# Designing a minibinder against hydroxyisourate hydrolase

Our target is hydroxyisourate hydrolase from Actinocorallia, possibly a single domain of it.

Target sequence: MNITTRIIDTTTGRGAAGMPVRLDRYDGTAWEPVNEGETDADGRFEGAETVSGTHRLRFGTGPYFTAGTCFPELQVIFQLAVGPAEMRVDVAPYAYSARLEGR

Starting binder: MTLYVLTKYAPGLSEEEKEKFKKEVKAIFEKQKKEFPDLKVNLIDDATDEEFDDSSLEPFLNKSPN

Here is the predicted structure of the unmutated complex.
């Protein structure tokens, strides 16, 4: 199973392209990396194949908002269940939202 | 379904600025709650370095003693 992420930059109304993203999985003791990359031109990041359980997405909002942001990194911790899942994230220099959607 | 959403404020923000941004973010999530009533979100908008780097959300992680 995997998780996809769609990030929208609300200041432009478009996908947040080039944002660093890291996906970790909690193994009962520590966070183990699953994969990392940057969002594509549409603001999408594809998590690598993983197992169900506690996961963490780390978003590099500081590197992305080079003119400044009050939130240099955003993290979302969630339970990944069986079935397709998408993490929708909206970002701006001073605001954010996140939700997990199943399909 | 439960999310934990964590961030830290950039250095140099006043408490008044932090409260302003906290209110704005809370309002966004309250609007989201109307559309997604089964989604619970726990916001930690001024996480400590320990909470942010290693996440000490014990109930969520089912930490083992000793």
């Amino acid at each position: 199973m995997n998780i996809t992420t769609r990030i929208i930059d609300t200041t432009t109304g478009r996908g947040a392209a080039g944002m660093p993203v890291r996906l970790d999985r909690y193994d009962g003791t520590a966070w183990e990396p699953v994969n990392e990359g940057e969002t594509d031109a549409d603001g999408r990041f594809e998590g690598a194949e993983t197992v169900s359980g506690t996961h963490r997405l780390r978003f590099g909002t500081g590197p992305y908002f080079t003119a400044g942001t009050c939130f240099p990194e955003l993290q979302v911790i969630f339970q990944l269940a069986v079935g397709p899942a998408e993490m929708r994230v909206d970002v701006a220099p001073y605001a954010y939202s996140a939700r997990l959607e199943g399909r | 379904m439960t999310l934990y959403v964590l961030t830290k404020y950039a250095p140099g923000l006043s408490e008044e600025e932090k409260e302003k941004f906290k209110k704005e973010v809370k309002a966004i999530f309250e609007k989201q709650k109307k559309e997604f009533p089964d989604l619970k979100v726990n916001l930690i908008d001024d996480a400590t370095d320990e909470e942010f780097d290693d996440s000490s959300l014990e109930p969520f992680l089912n930490k083992s003693p000793n």

Every structure here is a prediction, and every effect on binding comes from a computed interface score rather than a measurement.

## 1. L3→G + L13→G + F52→S

Let's begin with three binder mutations that together are predicted to weaken binding greatly. In the starting design, our reference, L3 reaches from the first strand into a largely hydrophobic target patch that includes V76, F78, M87 and L100. Loop residue L13 touches the target's C70, and helical F52 lies against its E73 and Q75. The mutant cannot be placed reliably, plausibly because so much nonpolar surface disappears at once.

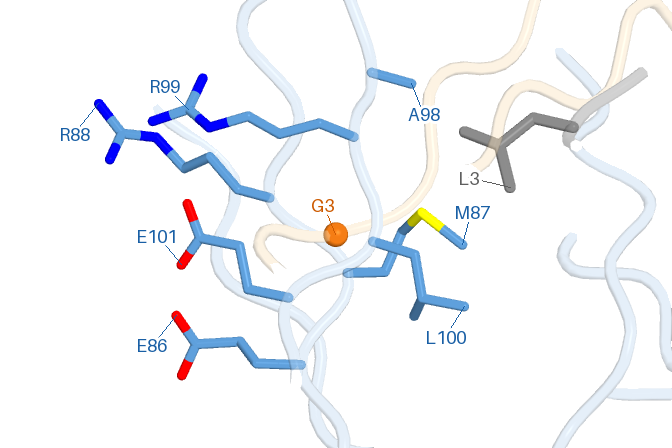
L3→G overlaid on the reference pose near target M87, A98, R99 and L100, with the old side chain gray, the new one orange and target residues blue. Here and below, any dashes link polar atoms that lie close in one sampled model; the text goes by what most predictions agree on, which may be fewer bonds.

## 2. F36→Y

This mutation leaves predicted binding essentially unchanged. The binder's F36, in a loop, rests against the target's R99. Tyrosine keeps that contact and adds a hydrogen bond to target E101. Perhaps that bond merely replaces one with water. We keep the reference.

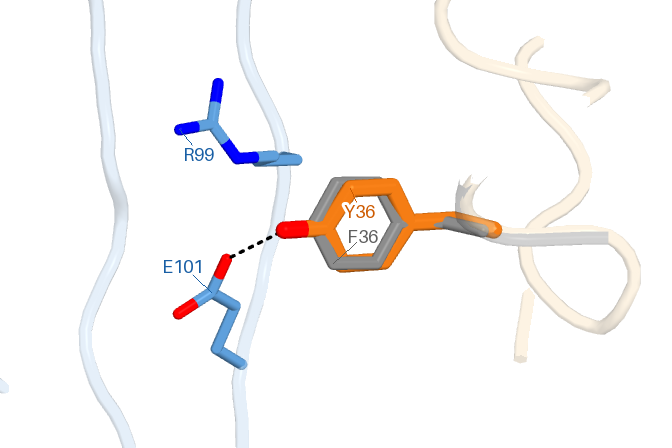
F36→Y beside target R99 and E101.

## 3. M1→Q

By the score, this mutant is level with the reference. Methionine at the start of the binder's first strand leans on target L100, while the more polar glutamine only grazes it. This terminal contact seems to matter little, and we leave the mutation aside.

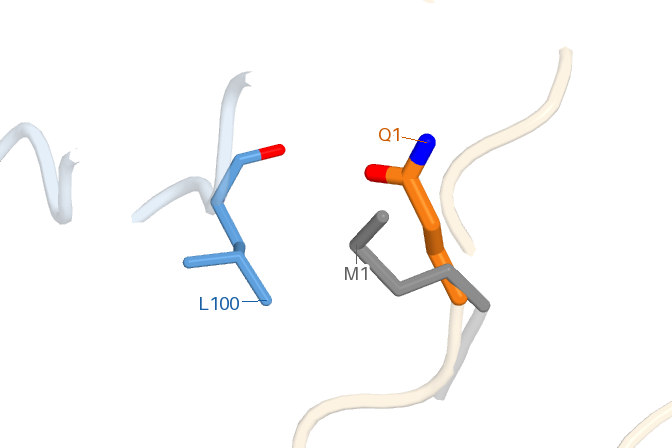
M1→Q beside target L100.

## 4. M1→Q + L6→V + F52→M

This combination is superior by the score and becomes the reference. The binder's Q1 touches target L100. V6 gives up leucine's contact with target I77 but keeps the backbone hydrogen bond to Q75, and M52 preserves phenylalanine's contacts with E73 and Q75.

Nearby, binder Y4 now meets I77, K8 meets P72, and D53 forms a salt bridge with R58, although Y9 leaves F71. Valine favors strands and methionine is flexible, so the binder may settle more comfortably. M1→Q alone was neutral, but we cannot divide the credit further.

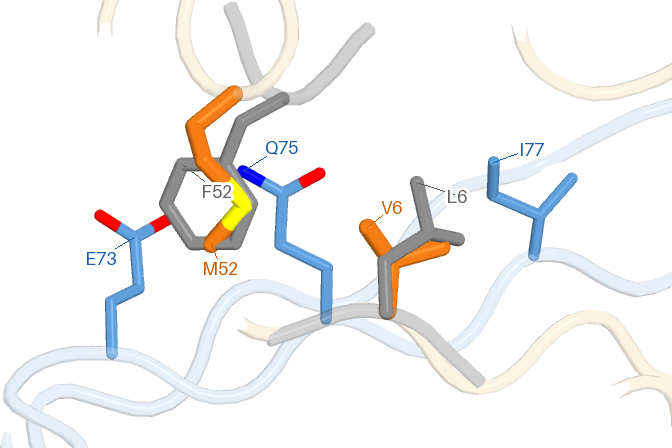
F52→M and L6→V with target E73, Q75 and I77.

## 5. E24→R

Here a single mutation is predicted to strengthen binding, and we carry it forward. Glutamate on the binder's first helix has no lasting contact with the target. Arginine lies along target Y94 and A95 and donates a hydrogen bond to the Y94 backbone. Its length and donor groups probably let it use surface that glutamate could not.

Binder F21 also gains contact with target F71 and Y96, while T7 loses a hydrogen bond to the E73 backbone and picks up L74.

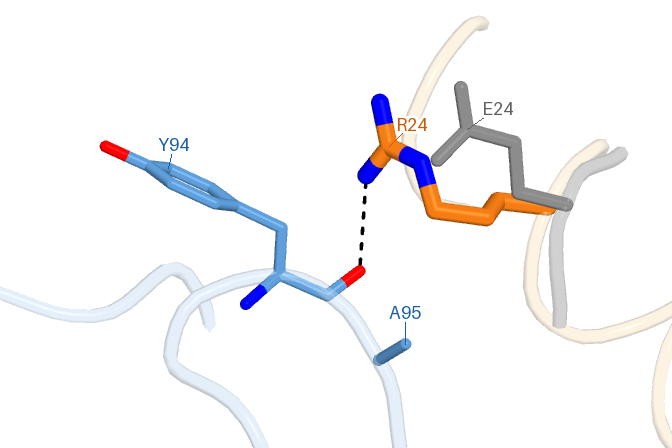
E24→R beside target Y94 and A95.

## 6. L3→F + V6→Q + V25→A

This mutant is far inferior by the score, so the reference stands. Phenylalanine may crowd the target's V76 and F78, where binder L3 fits. Glutamine replaces a good strand former opposite target Q75, and alanine shortens a helix side chain that touches Y96. With no dependable model of the complex, we cannot tell which matters most.

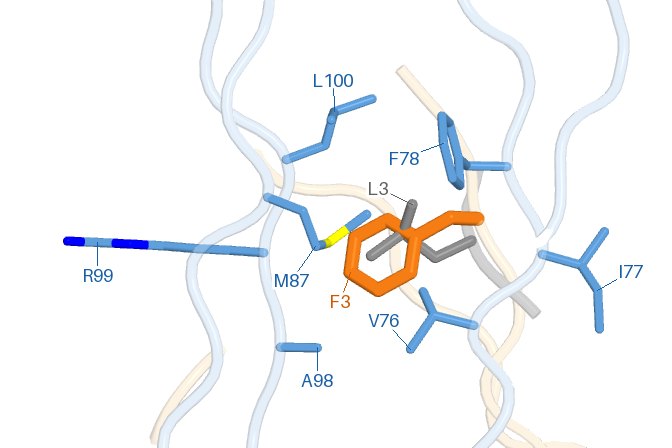
L3→F among target V76, F78, M87, R99 and L100.

## 7. A10→I + L39→D

The pair is predicted to weaken binding, and we drop it. In the binder's loop, I10 keeps alanine's backbone hydrogen bond with target C70 and adds contact with P72. On the second strand, D39 turns leucine's packing against target R99 into a salt bridge.

Binder L3 also gains A98, but Y4 loses I77, L13 loses C70 and F21 loses F71. Notice that a new salt bridge guarantees nothing: the lost packing, or the cost of stripping water from aspartate, may outweigh it.

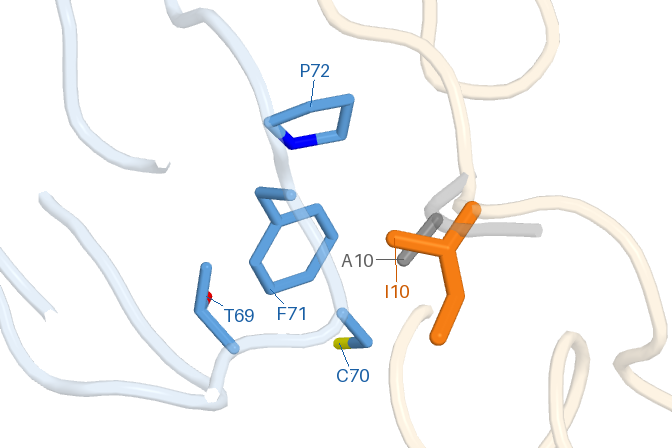
A10→I with target T69, C70, F71 and P72.

## 8. L3→R + F21→V

Predicted binding weakens sharply, and we keep the reference. Arginine would bring a charge into the nonpolar patch around binder L3, close to the target's own R99. Valine removes the helix's aromatic ring from among target C70, F71, Y94 and Y96. Either could explain why no trustworthy binding arrangement emerges.

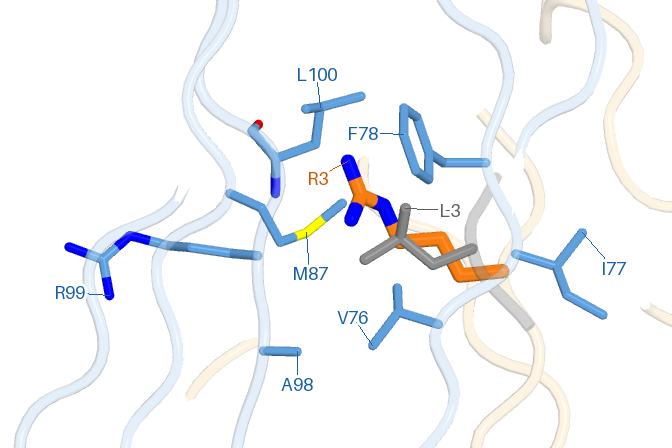
L3→R overlaid on the reference pose near target V76, F78, M87 and R99.

## 9. Q32→V

On its own, this mutation makes the design far inferior by the score, and it is discarded. Q32, on the binder's first helix, hydrogen-bonds to the backbone of target A98 and lies against R99. Valine is too short to do the same, has no side-chain polar group and suits helices less well. The prediction no longer settles on a position for the binder, suggesting that this glutamine is an anchor.

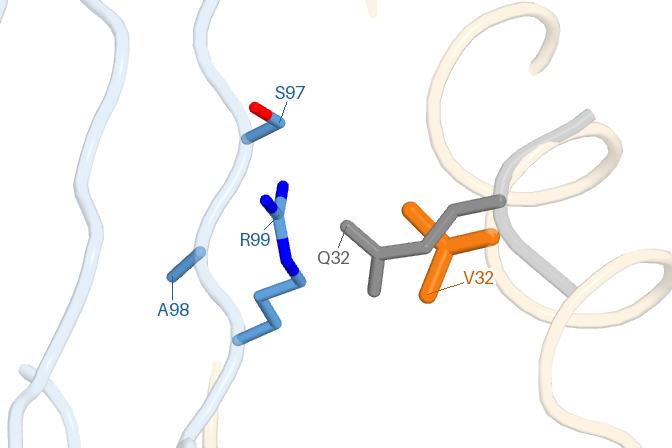
Q32→V overlaid on the reference pose beside target S97, A98 and R99.

## 10. V5→N + F29→M + L39→F

These mutations are predicted to weaken binding severely, so none is kept. The binder's V5 and F29 approach target Y96 from strand and helix respectively, with F29 also touching S97, while L39 meets R99. Making one polar, one nonaromatic and one bulkier may disrupt both the interface and the binder's core. The modelled placement is too uncertain to say more.

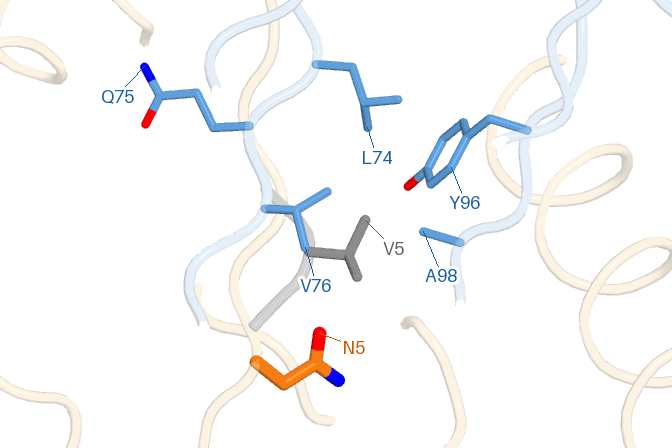
V5→N overlaid on the reference pose near target V76, Y96 and A98.

## 11. V6→T + T7→S + Y9→V

These changes prove greatly inferior by the score, and the reference stays. The binder shifts on the target. T6 now makes backbone hydrogen bonds with target I77 as well as Q75, and touches V76. T7 had nestled against F71, L74 and Y96, but S7 only brushes I77. Position 9 moves from skimming C70 and P72 to skimming Q79 and L100.

Binder L3 also loses F78, and M52 loses E73 and its hydrogen bond to Q75. The strand appears to have slipped, perhaps because threonine's methyl group at position 7 helped hold it in register.

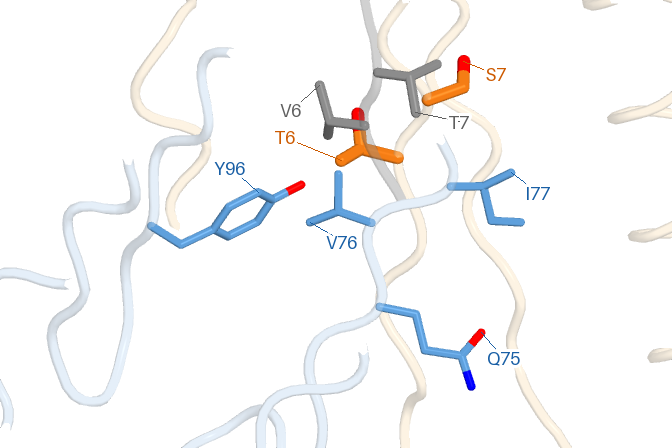
V6→T and T7→S, with the old binder overlaid on the new pose, near target Q75, V76, I77 and Y96.

## 12. L43→M + L57→Q + F60→V

We get a large predicted weakening of binding and retain the reference. Binder L43, on the second strand, has only a glancing contact with target Y96. In the final loop, however, L57 covers target Y26, W31 and I77, and F60 joins it on I77. The mutant's docking is unresolved, but a polar glutamine and a small valine would plausibly cover this hydrophobic surface poorly.

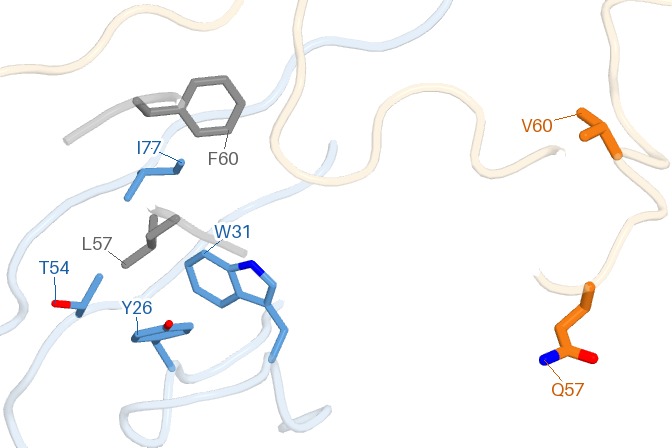
L57→Q and F60→V overlaid on the reference pose near target Y26, W31, T54 and I77.

## 13. F36→N + D45→L

This mutant is superior by the score and takes over as the reference. Both positions lie in binder loops. N36 gives up phenylalanine's contact with target R99, while L45 lightly touches Y96, which aspartate did not engage.

Binder L43 now rests on Y96 and T7 hydrogen-bonds to it. S55 gains a backbone hydrogen bond with target W31, and L3 loses M87. Replacing a charge with leucine may improve the surroundings of Y96, though neither mutation is tested alone.

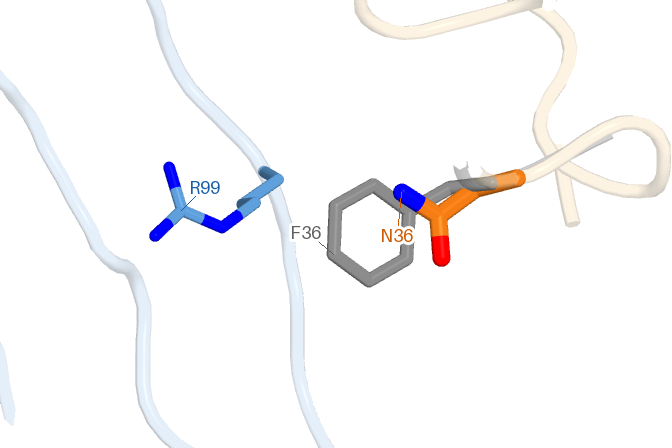
F36→N beside target R99.

## 14. I28→K + S55→G

The score shows no appreciable difference, and the reference is unchanged. On the binder's first helix, K28 makes fuller contact with target A95 than isoleucine did, and F29 gains A98. Meanwhile G55 loses serine's backbone hydrogen bond with target W31, and binder L43 leaves Y96. The gains and losses may simply cancel.

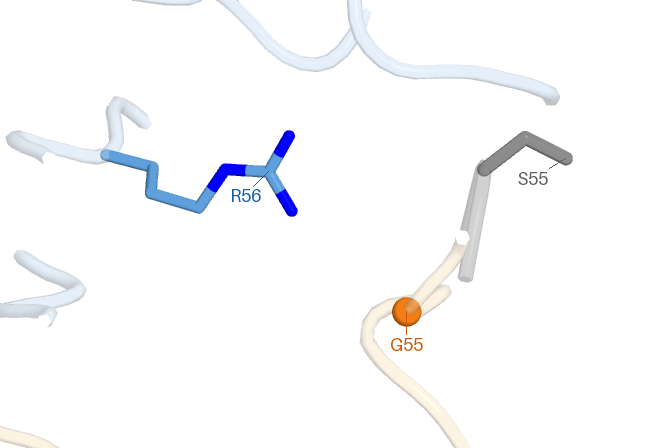
S55→G, with the old binder overlaid on the new pose, near target R56.

## 15. F21→A + I28→K + S55→G

With F21→A added to that pair, the design is inferior by the score and is set aside. Alanine still touches target C70 and F71 but cannot reach Y94 or Y96. Binder K28 again meets A95, and G55 makes a backbone hydrogen bond with A30 instead of W31. Binder Y9 and V25 gain F71, while T7 switches its hydrogen bond from Y96 to the E73 backbone. Since the pair alone was neutral, suspicion falls on the missing ring.

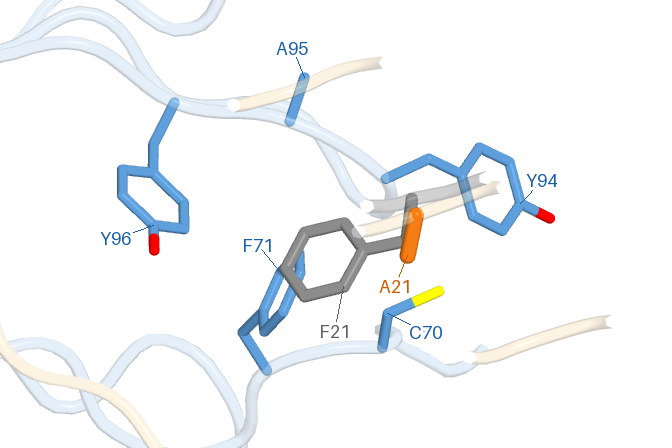
F21→A among target C70, F71, Y94, A95 and Y96.

## 16. Q1→M + F21→A + L57→P

This combination is predicted to weaken binding greatly, so the reference holds. Binder M1 touches target L100 just as glutamine does. A21 again loses Y94 and Y96, and P57 keeps Y26 and W31 but loses I77.

Although binder Y9, V25 and L45 gather on F71, L3 loses F78, Y4 loses I77 and L43 loses Y96. Loosening two hydrophobic patches together may explain the size of the drop.

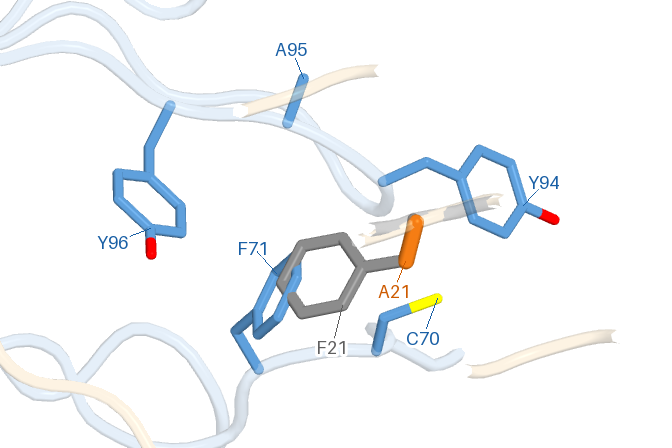
F21→A with target C70, F71, Y94, A95 and Y96.

## 17. Y9→Q + D53→H + F60→M

The score finds this mutant inferior, and we pass over it. Binder position 9 only skims target C70 and P72 with either residue. On the second helix, H53 removes aspartate's unfavorable closeness to target E73, but also its salt bridge with R58. M60 has much less contact with I77 than phenylalanine had. The lost bridge and thinner packing are the likelier causes.

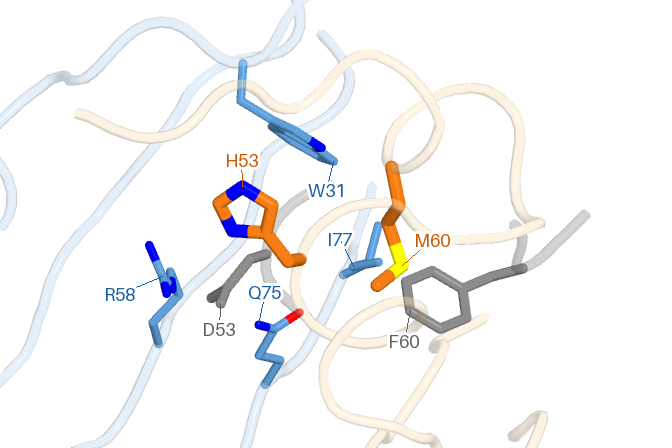
D53→H and F60→M with target W31, R58, Q75 and I77.

## 18. F21→A

Taken alone, this mutation is predicted to weaken binding, and we keep phenylalanine. Its ring spans target C70, F71, Y94 and Y96, whereas alanine touches only F71. Binder Y9, V25 and L45 also make contact with F71, and L43 loses Y96. Those neighbors apparently cannot replace a large ring in this aromatic cluster.

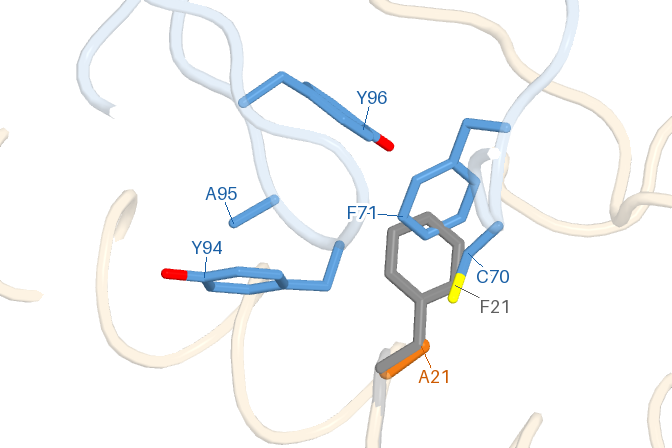
F21→A near target C70, F71, Y94, A95 and Y96.

## What the predictions favor

The best design is mutant 13, carrying M1→Q + L6→V + E24→R + F36→N + D45→L + F52→M. It is far superior to the start by the score, and its interface is predicted with confidence.

Final binder: QTLYVVTKYAPGLSEEEKEKFKKRVKAIFEKQKKENPDLKVNLILDATDEEMDDSSLEPFLNKSPN

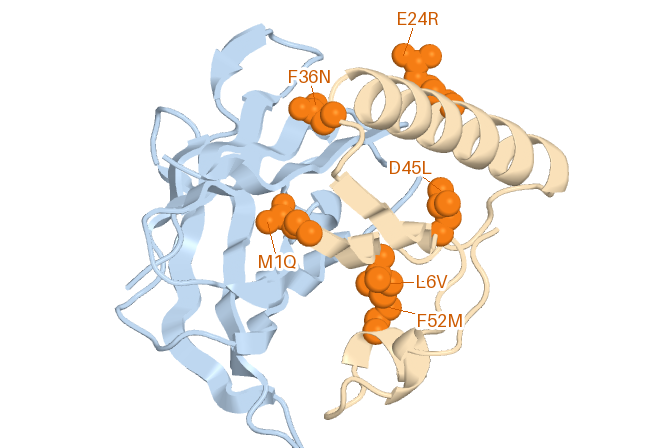
The final complex, with the target pale blue, the binder pale orange and side chains that differ from the start as orange spheres.

So what does this target want? The predictions favor a binder strand paired with target Q75 and I77 through the backbone of positions 4 and 6, with A10 bonding to C70. Leucine at 3, valine at 5 and threonine at 7 fit the adjoining surface, although the evidence for each comes from combined mutations.

The clearest evidence concerns the binder's first helix. The models favor a large aromatic at 21 against target F71, Y94 and Y96, and glutamine at 32 reaching the A98 backbone. They prefer arginine to glutamate at 24, where contact with Y94 and A95 persists in the final model even though the hydrogen bond does not.

More tentatively, they favor hydrophobic binder residues at 25, 29, 43 and 45 around target Y96, L57 and F60 over the Y26, W31 and I77 surface, and D53 opposite R58. Binder positions 1 and 36 look tolerant. What the predictions discourage is shrinking the anchors, putting polar or charged groups into hydrophobic patches, and buying an extra polar bond at the expense of packing or strand register.